Antibody Fv variants against a bacterial DUF35 domain-containing protein

Target sequence: MSGDHGFRADPPTLLGSRDPATGQVYFPPRTLSADGALTRCEEVELSREGILHTWTQMGGRFYGQVDLPEKVRIQCVLAPGVPEIGAVYRLEAAAADDGAAGWRFARA

Starting Fv, with each chain numbered sequentially: VH: QVQLVQSGAEVKKPGASVKVSCKASGYTFTTHFMHWVRQAPGQGLEWMGYIMIYNGVTKYNEKFKGKATMTSDTSASTAYMELSSLRSDDTAVYYCARGDSLSLAFDYWGQGTTVTVSS VL: DIVMTQSPSTLSASVGDRVTITCKASQSIKKQLAWYQQKPGKAPKLLISDASSLQSGVPSRFSGSGSGTEFTLTISSLQPDDFATYFCQQDYGWPRTFGQGTKLEIK

Backbone model:
């Protein structure tokens, strides 16, 4: 199971966790579910594409919330270019010096 | 077993509308995009659009904006595509196809629904 | 729109032949290419994703290669079940687009 950020580079893939009792998906991954049941979660590979829900700009960098089909919202750095809410964004590997955990979402 | 089962063939007159259904089974319906693809007789494949099932967000190929409307009923695990103002050149087989989360390819397809538009 | 161009349009071959179908993209699509097989009256079937990744259950005689703008599908030893129409499709950009198809016929 991946640790803190759940990213595998080849191919670029986010690794979340799923509560097998409820189907709830989490990212970053968790060992135990976030509800009161504390169910042991299992690793799940997440969609490489999602839809931009919202974004902000700080320090010349765009940050966003991307909704994946698995009903999980990803907090992320966005690639350069003015973001478009409702557009499809795709996961990609990113340079370590951009302040992200080695990945970001870019307009597809 | 992932399976997509579409509604049966339709014969329509110009100006009518048709609604094609695509019932999904064997996977969690709400965790994928559903795509629609058309194939005119003797022709290649043409992507029409998608719906993200859990939130209903759609994107249409510009060629089909105003022609196609994509919806879903999550309680019935069924996606729908409605074609309006039918013309003879809308005669085609229409497929639903699931978008694979990892490869982004269309990994499972419905059997197709033939829509024939004739006067 | 990204235009996908396949060649040849029709290919005649015998059982046991090695066949190659090519697909060209109008711009780089990196490795974002899928291959589908379609038999008459049936839906397309995914064979290969990401240019070279074989879908589960697809025979190993099928292989894909390429990146950027040029891609190939190869069948190493043609079997009777392989006579069909083959389509490439890019999943790099929107709209998704398909090649026009290659019909593989028995000689």
């Amino acid at each position: 199971m991946s640790g803190d950020h759940g990213f595998r580079a080849d191919p670029p893939t986010l690794l979340g966790s799923r509560d097998p009792a409820t189907g709830q998906v989490y990212f970053p991954p968790r060992t135990l579910s976030a509800d009161g049941a504390l169910t042991r979660c299992e690793e799940v590979e997440l969609s490489r594409e999602g839809i931009l829900h919202t974004w902000t700009q700080m320090g010349g960098r765009f940050y966003g919330q991307v909704d994946l089909p698995e009903k999980v919202r990803i907090q992320c750095v966005l690639a350069p270019g003015v973001p478009e809410i409702g557009a499809v964004y795709r996961l990609e590997a990113a340079a370590a010096d951009d302040g992200a955990a080695g990945w970001r979402f870019a307009r597809a | 077993q992932v399976q997509l089962v579409q509604s049966g063939a339709e014969v329509k007159k110009p100006g009518a509308s048709v609604k094609v259904s695509c019932k999904a089974s064997g996977y969690t319906f709400t965790t994928h995009f559903m795509h629609w693809v058309r194939q005119a007789p003797g022709q290649g494949l043409e992507w029409m659009g998608y719906i993200m099932i859990y939130n209903g967000v759609t994107k249409y190929n510009e060629k089909f904006k105003g022609k196609a409307t994509m919806t879903s009923d999550t309680s019935a695990s069924t996606a729908y595509m409605e074609l309006s103002s039918l013309r003879s050149d809308d005669t085609a087989v229409y497929y639903c196809a699931r978008g694979d989360s990892l490869s982004l390819a269309f990994d499972y397809w419905g059997q197709g629904t033939t829509v024939t538009v004739s006067s | 729109d990204i235009v996908m161009t396949q060649s040849p349009s029709t290919l005649s071959a015998s059982v046991g032949d090695r066949v190659t179908i090519t697909c060209k993209a109008s711009q780089s699509i990196k490795k974002q290419l899928a291959w589908y097989q379609q038999k008459p009256g049936k839906a397309p079937k995914l064979l290969i994703s990401d240019a070279s990744s074989l879908q589960s259950g697809v025979p190993s005689r099928f292989s894909g290669s390429g990146s950027g703008t040029e891609f190939t599908l190869t069948i190493s030893s043609l079997q009777p079940d392989d006579f069909a129409t083959y389509f490439c499709q890019q999943d790099y950009g929107w709209p998704r687009t398909f090649g026009q198809g290659t019909k593989l016929e028995i000689k």

Every structure described here, and every gain or loss in binding, is a computational estimate rather than a measurement.

1. Heavy-chain Thr31 to Ser, with light-chain Trp94 to Tyr and Arg96 to Glu, gave far lower predicted affinity than the start. The original residues had contacted target Glu70, Val88/Ala108 and Glu49, respectively, and the variant could not be placed reliably. Turning the salt-bridge partner of target Glu49 into another acid was a plausible cause, though it was not tested alone.

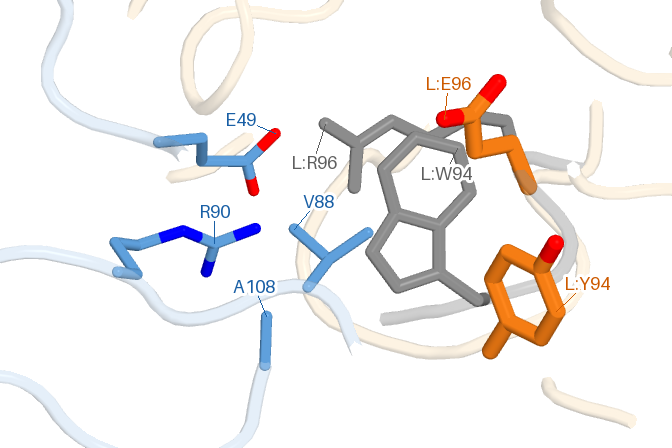
Light-chain Trp94 to Tyr and Arg96 to Glu, overlaid on the parent pose near target Glu49, Val88, Arg90 and Ala108, with old side chains gray, new ones orange and target residues blue. Here and below, any dashes link polar atoms that lie close in one sampled model; the text goes by what most predictions agree on, which may be fewer bonds.

2. Heavy-chain Phe33 to Tyr and Met52 to His scored far below the start. Both original side chains had rested against target Ile51 and Pro69, and no dependable binding mode emerged for the variant. More polar groups may have been a poor match for that hydrophobic patch.

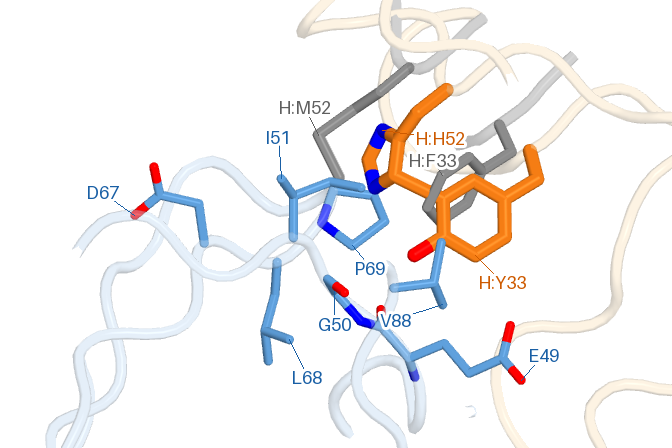
Heavy-chain Phe33 to Tyr and Met52 to His near target Glu49, Ile51 and Pro69.

3. Light-chain Arg96 to Tyr, on its own, was predicted to be very harmful. Tyrosine could not keep the salt bridge to target Glu49, and the pose became uncertain. That bridge apparently outweighed any repulsion between the arginine and nearby target Arg90.

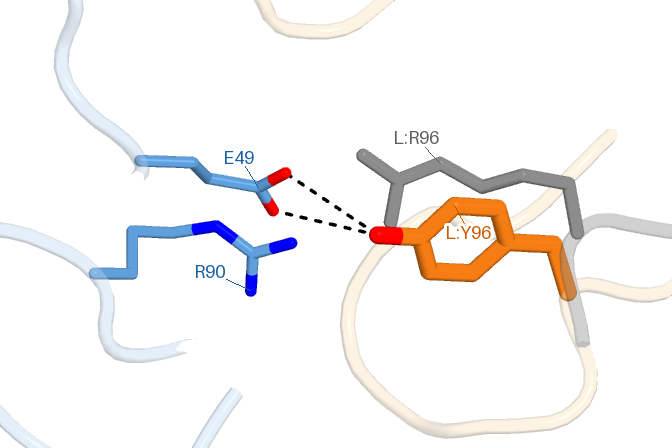
Light-chain Arg96 to Tyr beside target Glu49 and Arg90.

4. Light-chain Gln32 to Tyr outperformed the start in silico by a wide margin and became the parent sequence. Glutamine had hydrogen-bonded to target Arg48, whereas tyrosine packed against it, probably benefiting from the way an aromatic ring can lie along an arginine side chain. Elsewhere, heavy-chain Tyr50 traded contact with target Val88 for packing and a hydrogen bond with target Glu49, and heavy-chain Lys59 reached target Ile51. The gain came despite heavy-chain Ser101 losing a backbone hydrogen bond to target Arg48 and heavy-chain Leu104 leaving target Arg90.

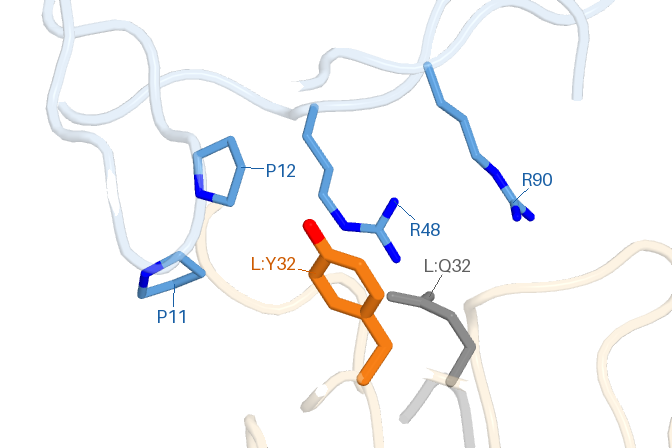
Light-chain Gln32 to Tyr with target Pro11, Pro12, Arg48 and Arg90.

5. Heavy-chain His32 to Val, Ser101 to His and Leu102 to Arg were together expected to help, and all were carried forward. Arginine kept leucine's packing against target Glu45 and added a salt bridge to it, while the new histidine hydrogen-bonded to target Glu70. Heavy-chain position 32 only grazed target Pro69 before and after, and light-chain Lys31 lost a salt bridge to target Asp10. Better pairing with target Glu45 was a likely contributor, but no mutation was isolated.

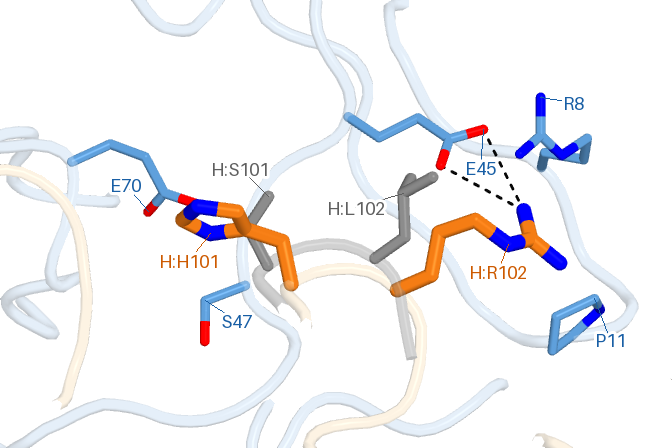
Heavy-chain Ser101 to His and Leu102 to Arg near target Glu45, Ser47 and Glu70.

6. With heavy-chain Thr31 to Ser and Met52 to Tyr, predicted affinity fell far below that of the new parent sequence. Threonine had made only marginal contact, but methionine had fitted against target Leu68 and Pro69. A rigid ring may not have fitted where the flexible methionine did, although there was no reliable structure to confirm this.

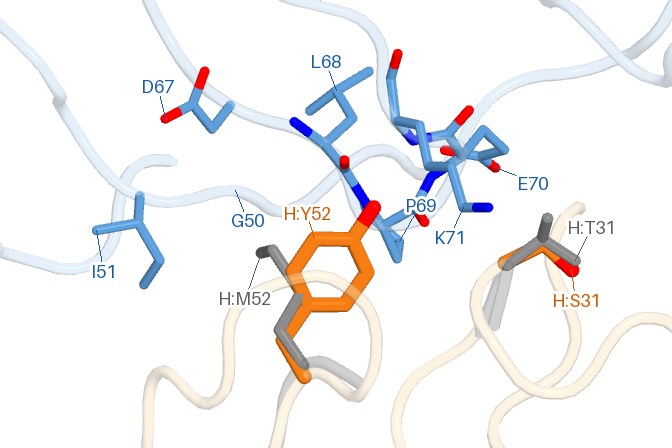
Heavy-chain Thr31 to Ser and Met52 to Tyr, overlaid on the parent pose near target Leu68, Pro69 and Glu70.

7. Heavy-chain Val32 back to His, plus His101 to Gly, scored above the parent sequence and replaced it. Glycine gave up the hydrogen bond to target Glu70 and merely brushed the surface, while heavy-chain Thr31 gained packing against that glutamate. The restored histidine still hardly reached target Pro69. These contacts did not clearly explain the gain; glycine may have let CDR-H3 adopt a less strained shape.

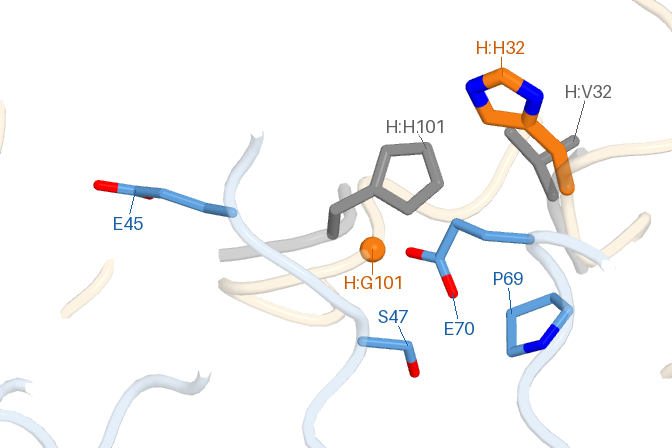
Heavy-chain Val32 to His and His101 to Gly with target Ser47, Pro69 and Glu70.

8. Heavy-chain Tyr54 to Phe, Asn55 to Pro and Arg102 to Met were expected to hurt badly. No convincing complex was obtained. Methionine could not retain the salt bridge to target Glu45, and phenylalanine removed a hydroxyl from the ring that had met target Pro69 and Lys71. The asparagine had no consistent target contact, but proline could have distorted CDR-H2.

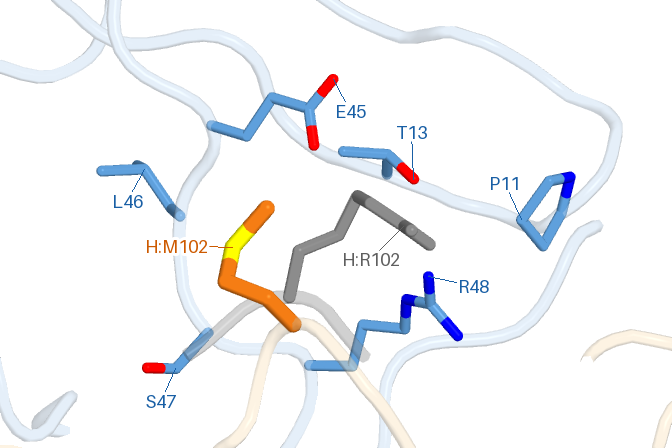
Heavy-chain Arg102 to Met near target Thr13, Glu45 and Arg48.

9. Heavy-chain Asn55 to Tyr and Gly101 to Tyr, combined with light-chain Arg96 to Gln, greatly underperformed the parent sequence in silico. The binding mode was left unresolved. Removing the charge facing target Glu49 may have been enough, and a large ring in place of glycine could also have crowded target Leu46 and Ser47.

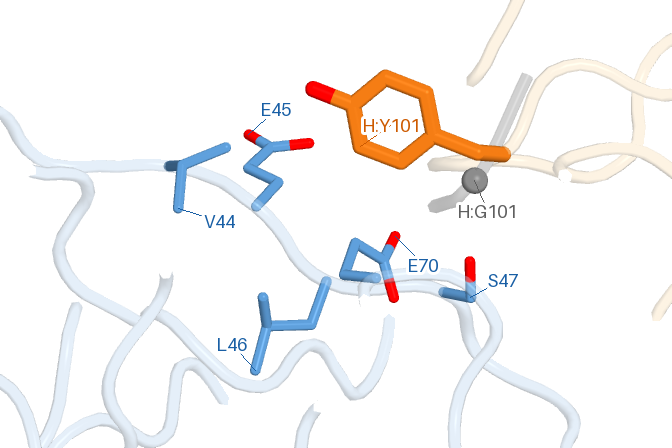
Heavy-chain Gly101 to Tyr near target Leu46, Ser47 and Glu70.

10. Heavy-chain Thr30 to Leu, Thr31 to Trp and Met52 to Tyr lowered predicted affinity sharply. Leucine lacked the hydroxyl of the threonine that had hydrogen-bonded to target Lys71, and the other mutations put bulky rings where smaller residues had met target Leu68, Pro69 and Glu70. Crowding of this loop was a reasonable guess, but the pose was too uncertain to show it.

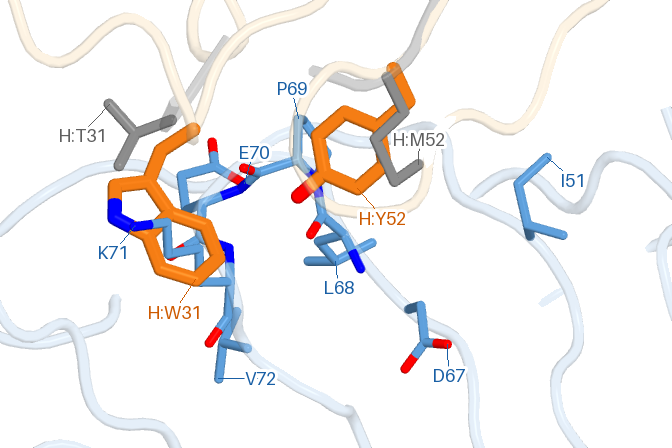
Heavy-chain Thr31 to Trp and Met52 to Tyr, overlaid on the parent pose near target Leu68, Pro69, Glu70 and Lys71.

11. The single mutation heavy-chain Phe33 to Val scored far below the parent sequence. Phenylalanine had spanned target Glu49 and Pro69, but valine reached only the proline. Heavy-chain Thr30, Tyr50 and Met52 also lost interactions with target Lys71, Glu49 and Leu68, respectively. New polar contacts, including a salt bridge from light-chain Asp50 to target Arg48, did not compensate, suggesting that the ring helped organize the surrounding packing.

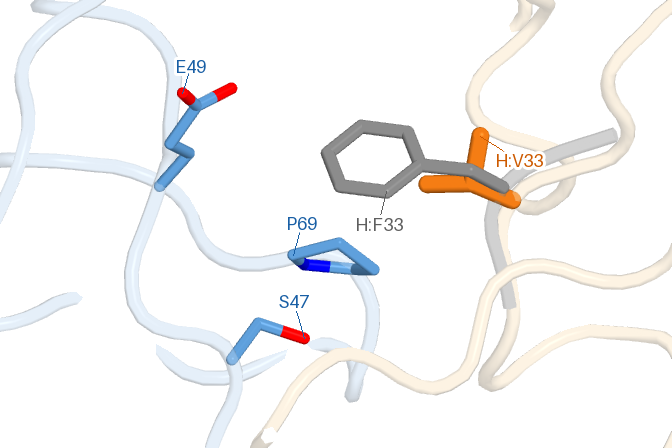
Heavy-chain Phe33 to Val with target Ser47, Glu49 and Pro69.

12. Heavy-chain Phe33 to Tyr and Arg102 to Ser, with light-chain Tyr32 to Asn, were predicted to be strongly harmful. The variant had no well-defined position on the target. It lacked both the charge paired with target Glu45 and the ring against target Arg48, and it added a hydroxyl to the ring that had covered target Glu49 and Pro69. Any of these could have contributed.

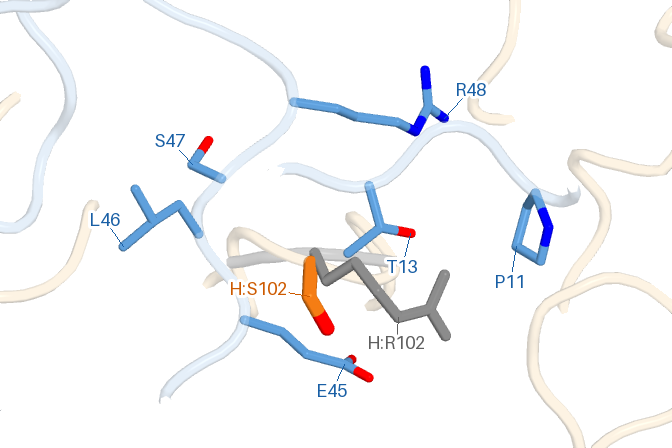
Heavy-chain Arg102 to Ser, overlaid on the parent pose near target Thr13 and Glu45.

13. For heavy-chain Tyr54 to Asp, predicted affinity was much lower. Tyrosine had lain against target Pro69 and Lys71, and no trustworthy pose remained without it. Although aspartate might seem a natural partner for lysine, it offered little packing surface and may have been repelled by target Asp67 and Glu70.

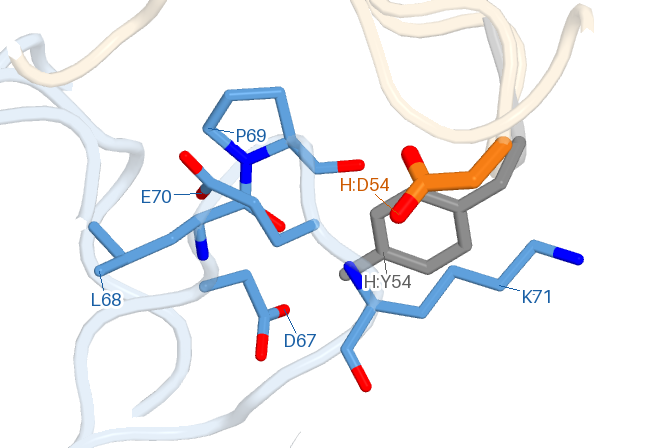
Heavy-chain Tyr54 to Asp, overlaid on the parent pose near target Asp67, Pro69, Glu70 and Lys71.

14. Light-chain Arg96 to His underperformed heavily in silico. Histidine made no persistent target contact, so the salt bridge to target Glu49 disappeared, and the one between light-chain Asp91 and target Arg90 went too. A shorter, mostly neutral side chain seemed unable to sustain this network of charges.

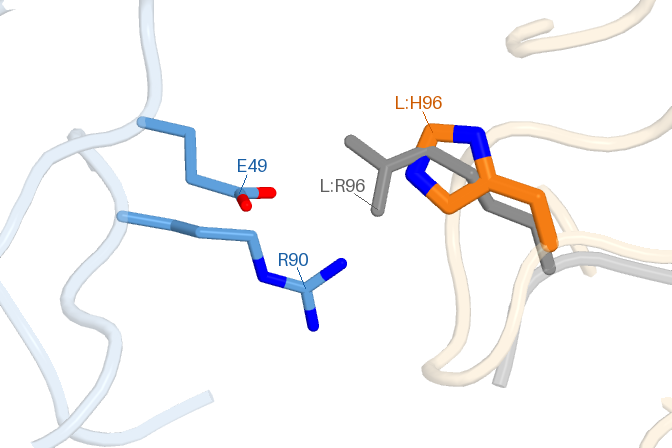
Light-chain Arg96 to His beside target Glu49 and Arg90.

15. Heavy-chain Tyr54 to Leu, Ser103 to Leu and Leu104 to Ile scored far below the parent sequence. Position 54 still met target Pro69 and Lys71, position 103 still skimmed target Arg48, and isoleucine kept target Arg48 and Glu49 while adding Arg90. Heavy-chain Thr30, Thr31 and Phe33 lost contacts with target Lys71, Glu70 and Glu49, respectively, but others formed elsewhere, so the contacts offered no clear explanation for so large a drop.

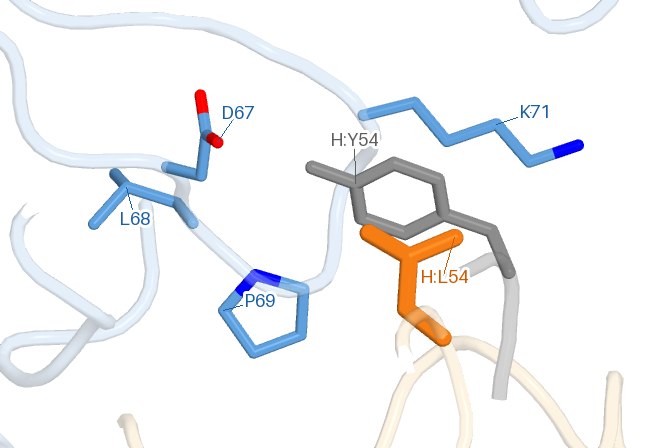
Heavy-chain Tyr54 to Leu near target Pro69 and Lys71.

Variant 7 was the best overall, with predicted affinity far higher than the start and a confidently modelled interface. Its net mutations were heavy-chain Ser101 to Gly and Leu102 to Arg, and light-chain Gln32 to Tyr.

Final sequence: VH: QVQLVQSGAEVKKPGASVKVSCKASGYTFTTHFMHWVRQAPGQGLEWMGYIMIYNGVTKYNEKFKGKATMTSDTSASTAYMELSSLRSDDTAVYYCARGDGRSLAFDYWGQGTTVTVSS VL: DIVMTQSPSTLSASVGDRVTITCKASQSIKKYLAWYQQKPGKAPKLLISDASSLQSGVPSRFSGSGSGTEFTLTISSLQPDDFATYFCQQDYGWPRTFGQGTKLEIK

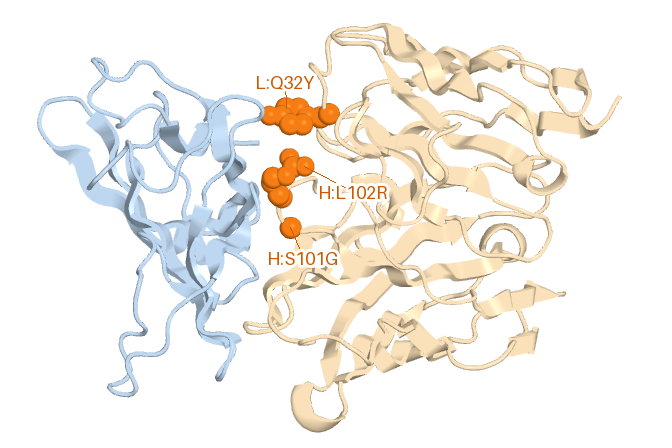
The whole final complex, with the target pale blue, the binder pale orange and side chains that differ from the start as orange spheres.

Against this target, the predictions favored an aromatic ring and well-placed positive charges along the stretch from Glu45 to Glu49. The clearest evidence was for light-chain Tyr32 against target Arg48, and light-chain Arg96 paired with target Glu49. Heavy-chain Arg102 facing target Glu45 and a small Gly101 beside it were also favored, though only in combination with other mutations.

Around target Pro69, the predictions favored hydrophobic packing from heavy-chain Phe33, Met52 and Tyr54, with Thr30 and Thr31 at the edge. The changes to avoid were replacing light-chain Arg96, shrinking heavy-chain Phe33 and putting an acid at heavy-chain position 54. Rings at heavy-chain position 52 and tyrosine at 33 also appeared only in variants with much lower predicted affinity, although neither was tested alone.